# Fitting a nanobody to cyclic diguanosine monophosphate-binding protein

An aspartate sits between a leucine and an arginine in a helix near the C terminus of our target, cyclic diguanosine monophosphate-binding protein. The surface around it mixes charged and nonpolar side chains.

Target sequence: MTDSHAERRRFKRIAFDAKTDVKQGDNSWKVQLVDLSLKGLLIEKPERWSADPAQPFEVDIRLSSDVHVKMDVEMTHDHNQQLGFVCRHIGLESISHLRRLIELNLGDPAELDRELAALIEL

Starting nanobody: EVQLVESGGGLVKPGGSLRLSCAASGFTLIPLAMAWFRQAPGKEREFVSAINDDGRTYYADSVKGRFTISRDNAKNSLYLQMNSLRAEDTAVYYCAALILREVGSLYQFVSVWGQGTLVTVSS

Computed backbone of the complex, before any changes:
């Protein structure tokens, strides 16, 4: 029986040099991405994390000066020095950038198709 | 209102063939993916096959070479051609789609499921 992290094993890791900000109200954190998928993201827990986990967050992944992936997310778990978030709302342009980024990093179009199919189950 | 309606299930002997259809309606945008899943009695629902919005297909190992997924965008229909059927293919087959639902100026990933169609493979 797979645990709550089984879906993360279906996504390939992406090299994460991209500047990533997480915001909640007046609070903002510069974070290190651990994993990124169509479903959401996993980050290293920041040192001074003082967020309300029951309230939504905004995520901005800066791929370049003109290319961003922005998501409204909800926190799903906090363990092992990592925070997990699920995507709740996303713009059409961000979806296109995210899908393209994942496709390029997987290197195998069939893997992207498998990731899309896995997302249907959610 | 997005709706998926499956048809084509039935009783077939081992080695036989069936073609499932899924009529889709109510989409505002082309779905990111459409797929077939199945659930046998007492088992978890499992992935069978998928086709994405650019036409690429993917199959579970257990059906690869025997099943073929296809889509007709003009008819908003999804198909599953099932050949060389086996007793272990007996299940309720579900059509599903991953769509984008508008929420204000943003989008939400939403899964839509049909009611299922029963396929029985038996002597």
């Amino acid at each position: 029986m797979t645990d709550s992290h089984a879906e993360r094993r279906r996504f390939k890791r992406i090299a994460f040099d991209a500047k990533t900000d997480v915001k909640q109200g007046d609070n903002s954190w510069k974070v290190q991405l651990v994993d990124l998928s169509l479903k959401g993201l996993l980050i290293e827990k920041p040192e001074r994390w003082s967020a309300d986990p029951a309230q939504p967050f905004e995520v901005d992944i800066r791929l370049s000066s003109d290319v961003h992936v922005k998501m409204d997310v909800e926190m799903t778990h906090d363990h092992n020095q990592q925070l997990g978030f699920v995507c709740r709302h996303i713009g059409l342009e961000s979806i296109s950038h995210l899908r393209r980024l994942i496709e390029l990093n997987l290197g195998d179009p069939a893997e992207l198709d498998r990731e899309l199919a896995a997302l249907i189950e959610l | 209102e997005v709706q998926l309606v499956e048809s084509g299930g039935g009783l077939v002997k081992p080695g036989g063939s069936l073609r499932l259809s899924c009529a889709a309606s109510g989409f505002t945008l082309i779905p990111l993916a459409m797929a077939w899943f199945r659930q046998a009695p007492g088992k978890e629902r499992e992935f069978v096959s998928a086709i994405n919005d650019d036409g690429r297909t993917y199959y579970a190992d257990s059906v690869k070479g025997r099943f073929t997924i296809s889509r007709d965008n003009a008819k908003n229909s999804l198909y599953l051609q099932m050949n060389s059927l086996r007793a272990e293919d007996t299940a309720v087959y579900y059509c599903a789609a991953l769509i984008l639902r508008e929420v204000g100026s943003l989008y939400q990933f939403v899964s839509v499921w049909g009611q299922g169609t029963l396929v029985t493979v038996s002597s």

None of these binders has been made or tested, so every structure and binding effect is a prediction. Numbering runs sequentially along each chain, with no antibody scheme, which makes that target aspartate D113. Each mutant is compared with the baseline, the best design so far.

## L106R

Replacing leucine with arginine in the binder's CDR3 gives a poorer predicted binder. The edit trades a nonpolar side chain for a long, positive one. Neither the starting design nor the mutant is placed reliably on the target, so contacts cannot explain the loss. L106 stays.

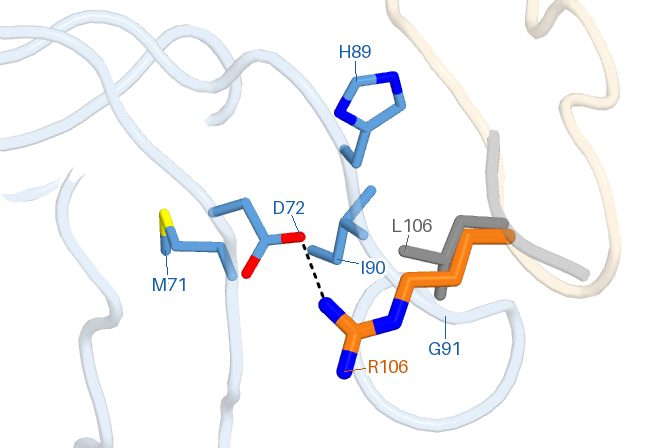
Binder edit L106R near target D72, H89 and I90, with the old side chain gray, the new one orange and target residues blue. Dashes in these pictures mark polar contacts in a single prediction; a bond that most other predictions lack is treated as absent in the text.

## F109M

Methionine in place of phenylalanine in CDR3 comes out ahead in the prediction. The nanobody now takes a defined position, with M109 just brushing target L38, I90 and L119. A flexible chain may fit this nonpolar patch more easily than a rigid ring. This mutant becomes the baseline.

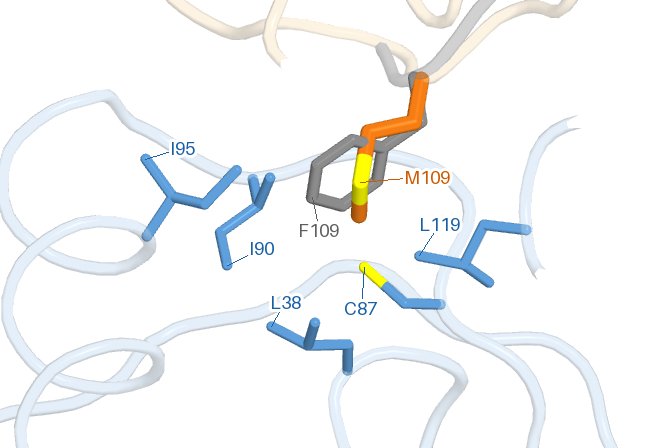
Binder edit F109M with target L38, I90 and L119.

## N52E

Changing asparagine to glutamate in CDR2 brings a large predicted loss. Binder N52 hydrogen-bonds to target D113, whereas the mutant has no dependable placement. Asparagine can donate a hydrogen bond to a carboxylate; charged glutamate cannot, and may be repelled. The baseline is unchanged.

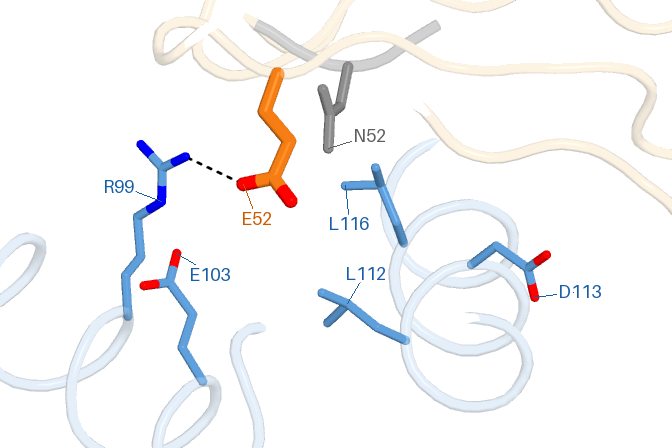
Binder edit N52E with target R99, E103 and D113.

## M109W

With tryptophan at this CDR3 position, the nanobody is far less likely to bind, by the model. Methionine's light contacts with target L38, I90 and L119 give way to an uncertain complex. Both aromatic residues tried here trail methionine, suggesting little room for a ring. M109 stays.

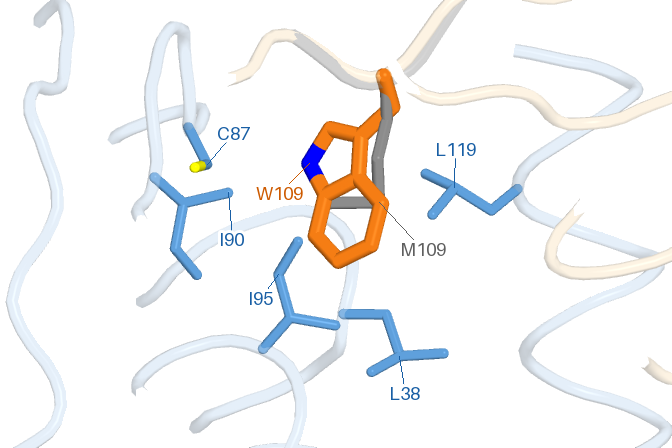
Binder edit M109W with target L38, I90 and L119.

## N52T and M109W

Threonine in CDR2 together with tryptophan in CDR3 comes out far behind in the prediction. The baseline bonds to target D113 through N52 and grazes the nonpolar patch through M109, but the mutant has no clear binding position. Since M109W alone causes a large loss, threonine's effect is unknown. Neither edit is kept.

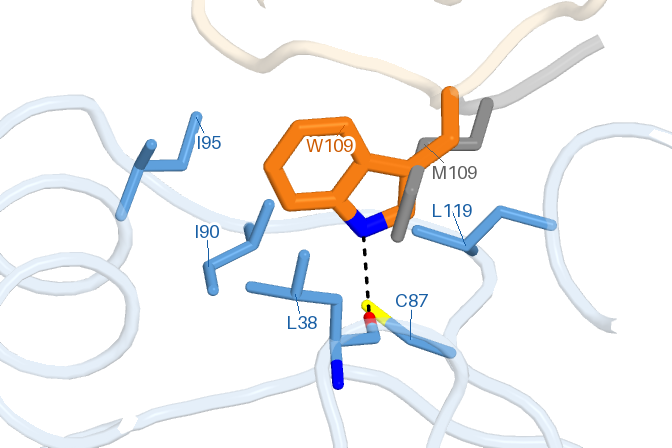
Binder edit M109W, one of the pair, with target L38, I90 and L119.

## L32V

Shortening this CDR1 leucine to valine makes a much poorer predicted binder. L32 only skims target R99 and L116, yet with valine the model cannot settle on a complex. Such faint contacts do not explain so large an effect, though β-branching might alter the loop's shape. Leucine remains.

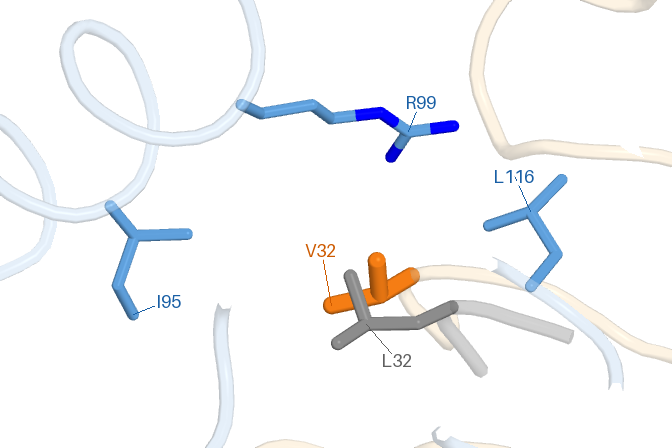
Binder edit L32V with target I95, R99 and L116.

## L98F

A large predicted loss follows when phenylalanine replaces this CDR3 leucine. L98 rests against target L119 and I120, while the mutant lacks a reliable placement. Both side chains are hydrophobic, so the likely problem is the ring's size or shape. The edit is dropped.

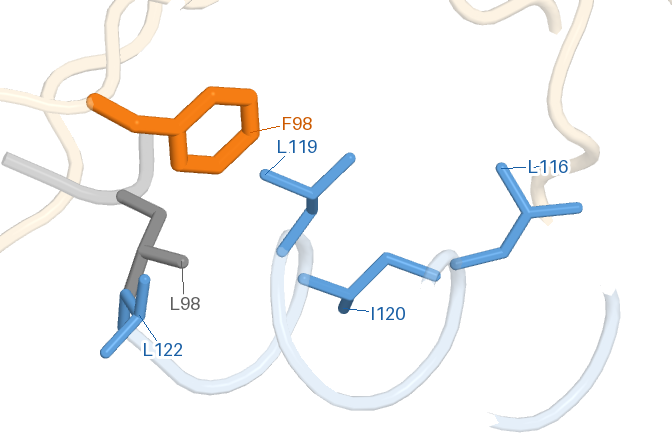
Binder edit L98F with target L116, L119 and I120.

## Y58H and S111G

Histidine for tyrosine in CDR2, with glycine for serine in CDR3, comes out far ahead in the prediction. H58 lies against target R114, as Y58 does. S111 contacts target I120 and hydrogen-bonds to its backbone, whereas G111 hardly reaches it. Elsewhere, binder L98 gains contact with target L116, and binder W113 with target E121.

Smaller side chains may let the surfaces settle together, outweighing the lost hydrogen bond, but neither edit can be credited separately. Both enter the baseline.

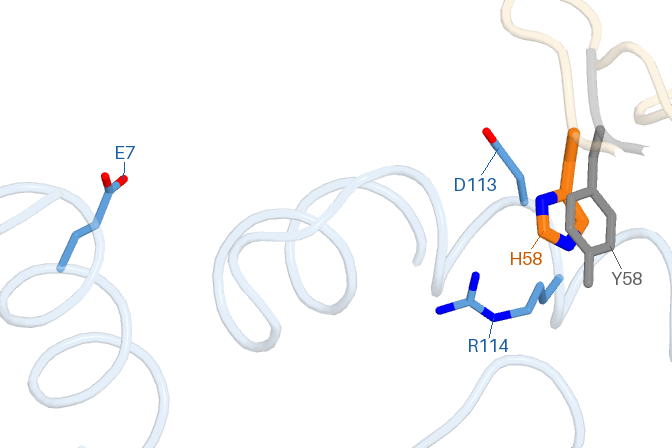
Binder edit Y58H with target D113 and R114.

## N52Y and G111S

Putting tyrosine in CDR2 while restoring serine in CDR3 leaves the design far less likely to bind, by the model. In the baseline, N52 bonds to target D113 and G111 grazes target I120; the mutant's position is unresolved. Tyrosine may crowd the aspartate, or serine may undo the new packing, and we cannot separate the two. Both edits are discarded.

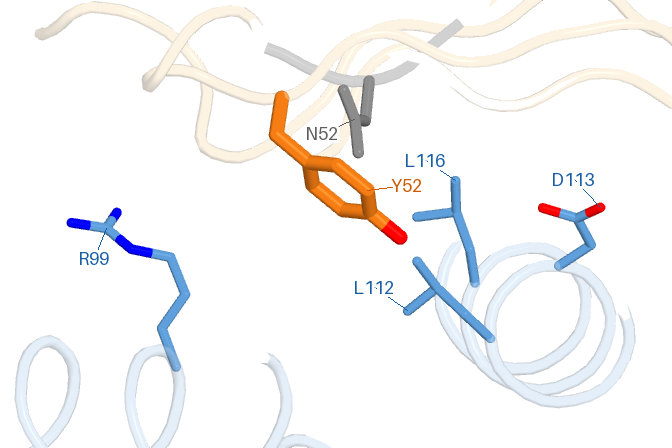
Binder edit N52Y with target R99, D113 and L116.

## N52E with H58 and G111 present

On the updated baseline, glutamate in CDR2 again gives a much poorer predicted binder. This time the complex is defined: E52 gives up the hydrogen bond to target D113, forms a salt bridge with target R99 and contacts target L116. Binder F37 gains contact with target A117, while binder H58 and W113 gain hydrogen bonds to target D113 and the I120 backbone, respectively.

However, binder R56 loses its salt bridge to target D113 and its contact with P109, and H58 leaves target R114. The original network appears to be worth more than its replacement. N52 stays.

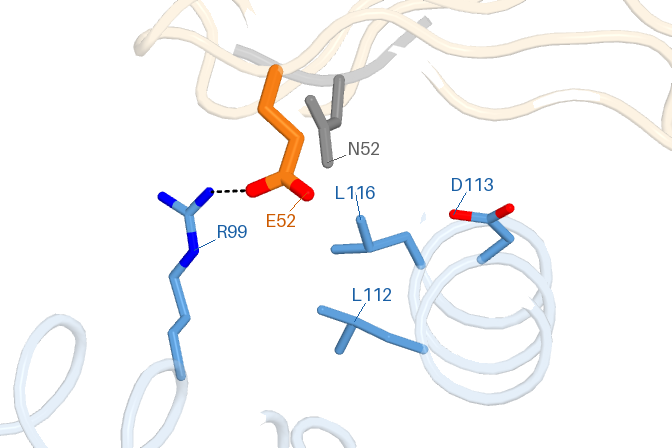
Binder edit N52E with target R99, D113 and L116.

## L98V

Valine at this CDR3 position falls far behind in the prediction. L98 spans target L116, L119 and I120, but V98 reaches only L119, and the nanobody shifts. Binder L32 and F47 gain contacts with target I95 and D113, respectively, while binder F37, N52 and R56 lose theirs with target E121, D113 and P109. Binder D54 also ends up near target E103, another negative charge.

With phenylalanine apparently too bulky and valine too short, leucine seems to match the space, and it is retained.

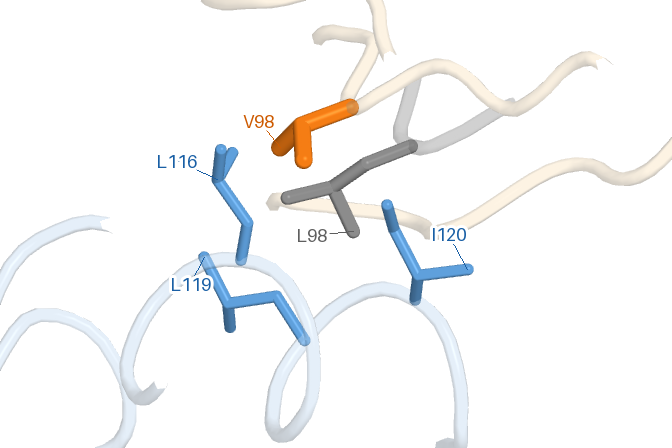
Binder edit L98V with target L116, L119 and I120.

## A96L

Enlarging alanine to leucine at the base of CDR3 produces a large predicted loss. A96 already sits against target I120, and the mutant finds no convincing position. There is probably no room for three more carbons. Alanine stays.

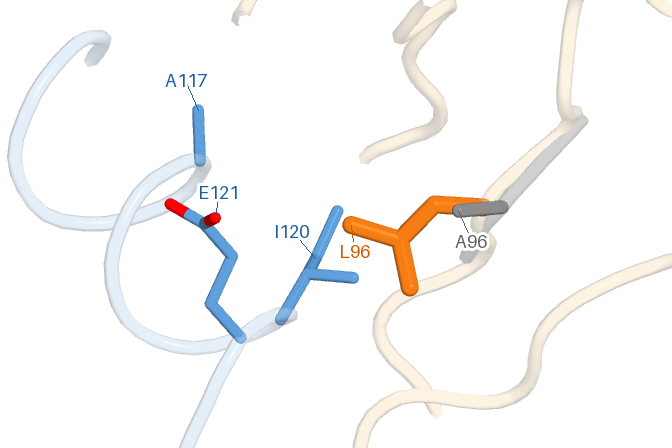
Binder edit A96L, overlaid on the baseline's pose, with target A117, I120 and E121.

## H58E

Glutamate in place of this CDR2 histidine is less likely to bind, by the model. E58 keeps the contact with target R114 and adds one with target A110, but forms no salt bridge. Its negative charge may be unwelcome near target D113. The baseline keeps H58.

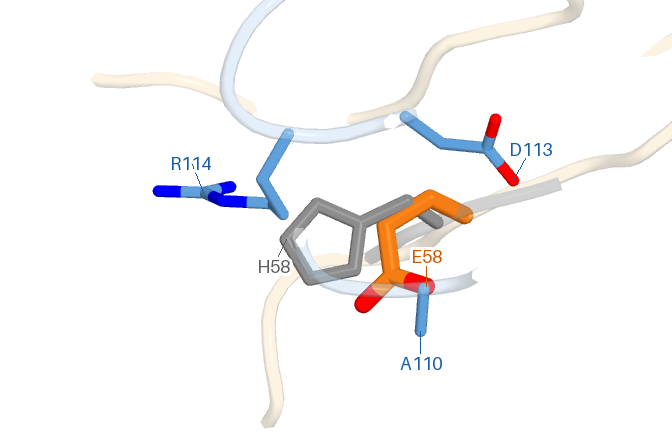
Binder edit H58E with target A110, D113 and R114.

## Y107E

Swapping this CDR3 tyrosine for glutamate yields a far poorer predicted binder. Y107 makes a backbone-to-backbone hydrogen bond with target I90 and leans on target L92; the mutant cannot be placed with confidence. Glutamate has the same backbone groups, so the loss probably comes from putting a charge where the ring meets leucine. Y107 remains.

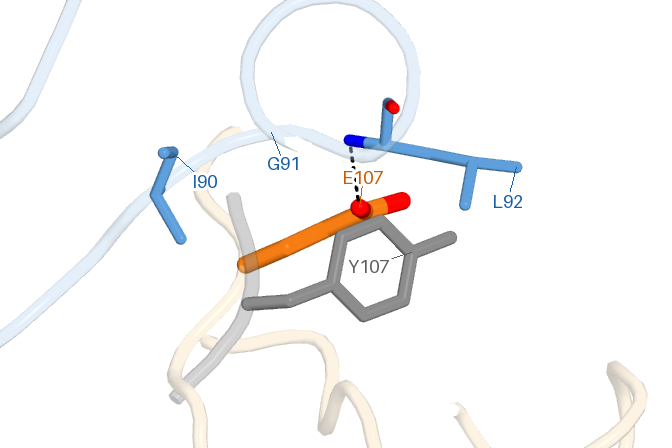
Binder edit Y107E with target I90, G91 and L92.

## R56K

Exchanging arginine for lysine in CDR2 is a large predicted loss. R56 forms salt bridges with target E103 and D113 and lies against P109, whereas K56 keeps only the bridge to E103. The charge is the same, but arginine's broad guanidinium group can apparently span both acids as lysine's amine cannot. Arginine stays.

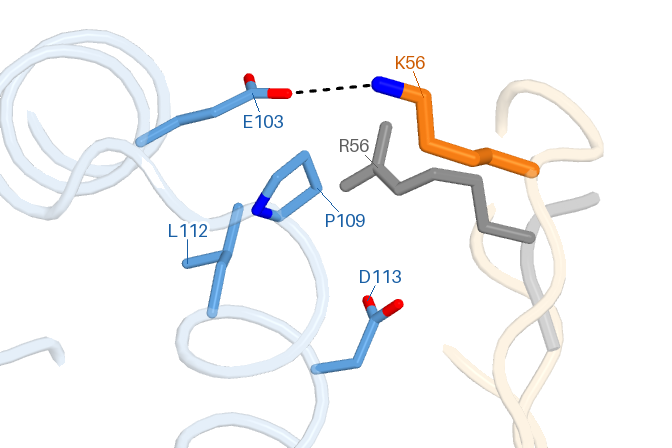
Binder edit R56K with target E103, P109 and D113.

## A50L

Leucine in place of this CDR2 alanine makes a better predicted binder. A50 scarcely meets target A117, while L50 nestles against target D113, L116 and A117. The larger side chain seems to fill a gap, unlike at binder position 96, where alanine is already in close contact. The edit is kept.

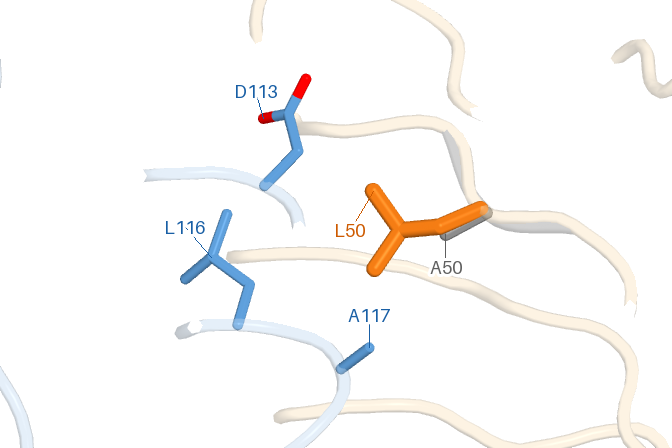
Binder edit A50L with target D113, L116 and A117.

## F109M, Y58H, S111G and A50L together

The best design carries these four edits. It comes out far ahead of the start in the prediction, with a confidently modelled interface.

Final nanobody: EVQLVESGGGLVKPGGSLRLSCAASGFTLIPLAMAWFRQAPGKEREFVSLINDDGRTHYADSVKGRFTISRDNAKNSLYLQMNSLRAEDTAVYYCAALILREVGSLYQMVGVWGQGTLVTVSS

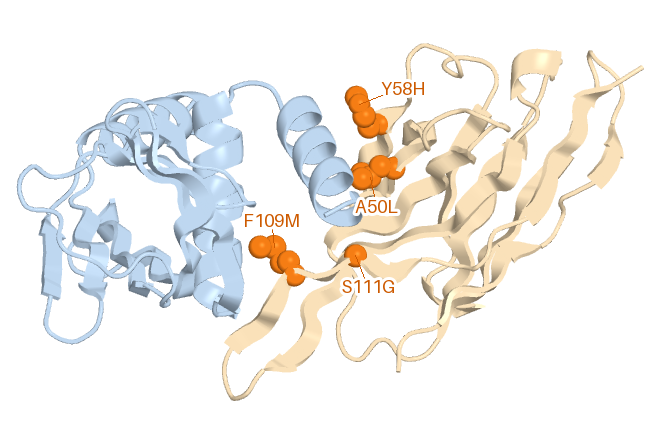
The whole complex, with the target pale blue, the binder pale orange and the side chains changed by A50L, Y58H, F109M and S111G as orange spheres.

## What this target wants from a binder

The predictions favor a polar CDR2 matched to the target's charges. Binder N52 hydrogen-bonds to target D113, R56 bridges target E103 and D113, and the acids D53 and D54 pair with target R99.

Beside that network, they favor well-fitted nonpolar side chains over target L116, A117, L119 and I120. Binder L50 and L98 supply these, alongside A33 and the framework aromatics F37, F47 and W113. CDR3 extends the interface: L100 meets target I95, V103 and L106 meet target H89, and Y107 engages target I90 and L92. The model also prefers binder L32, a small A96, a flexible M109, and H58 with G111 as a pair.

The binder changes to avoid, by these predictions, are glutamate at 52, 58 or 107, aromatic rings at 98 or 109, valine at 32 or 98, leucine at 96, lysine at 56 and arginine at 106.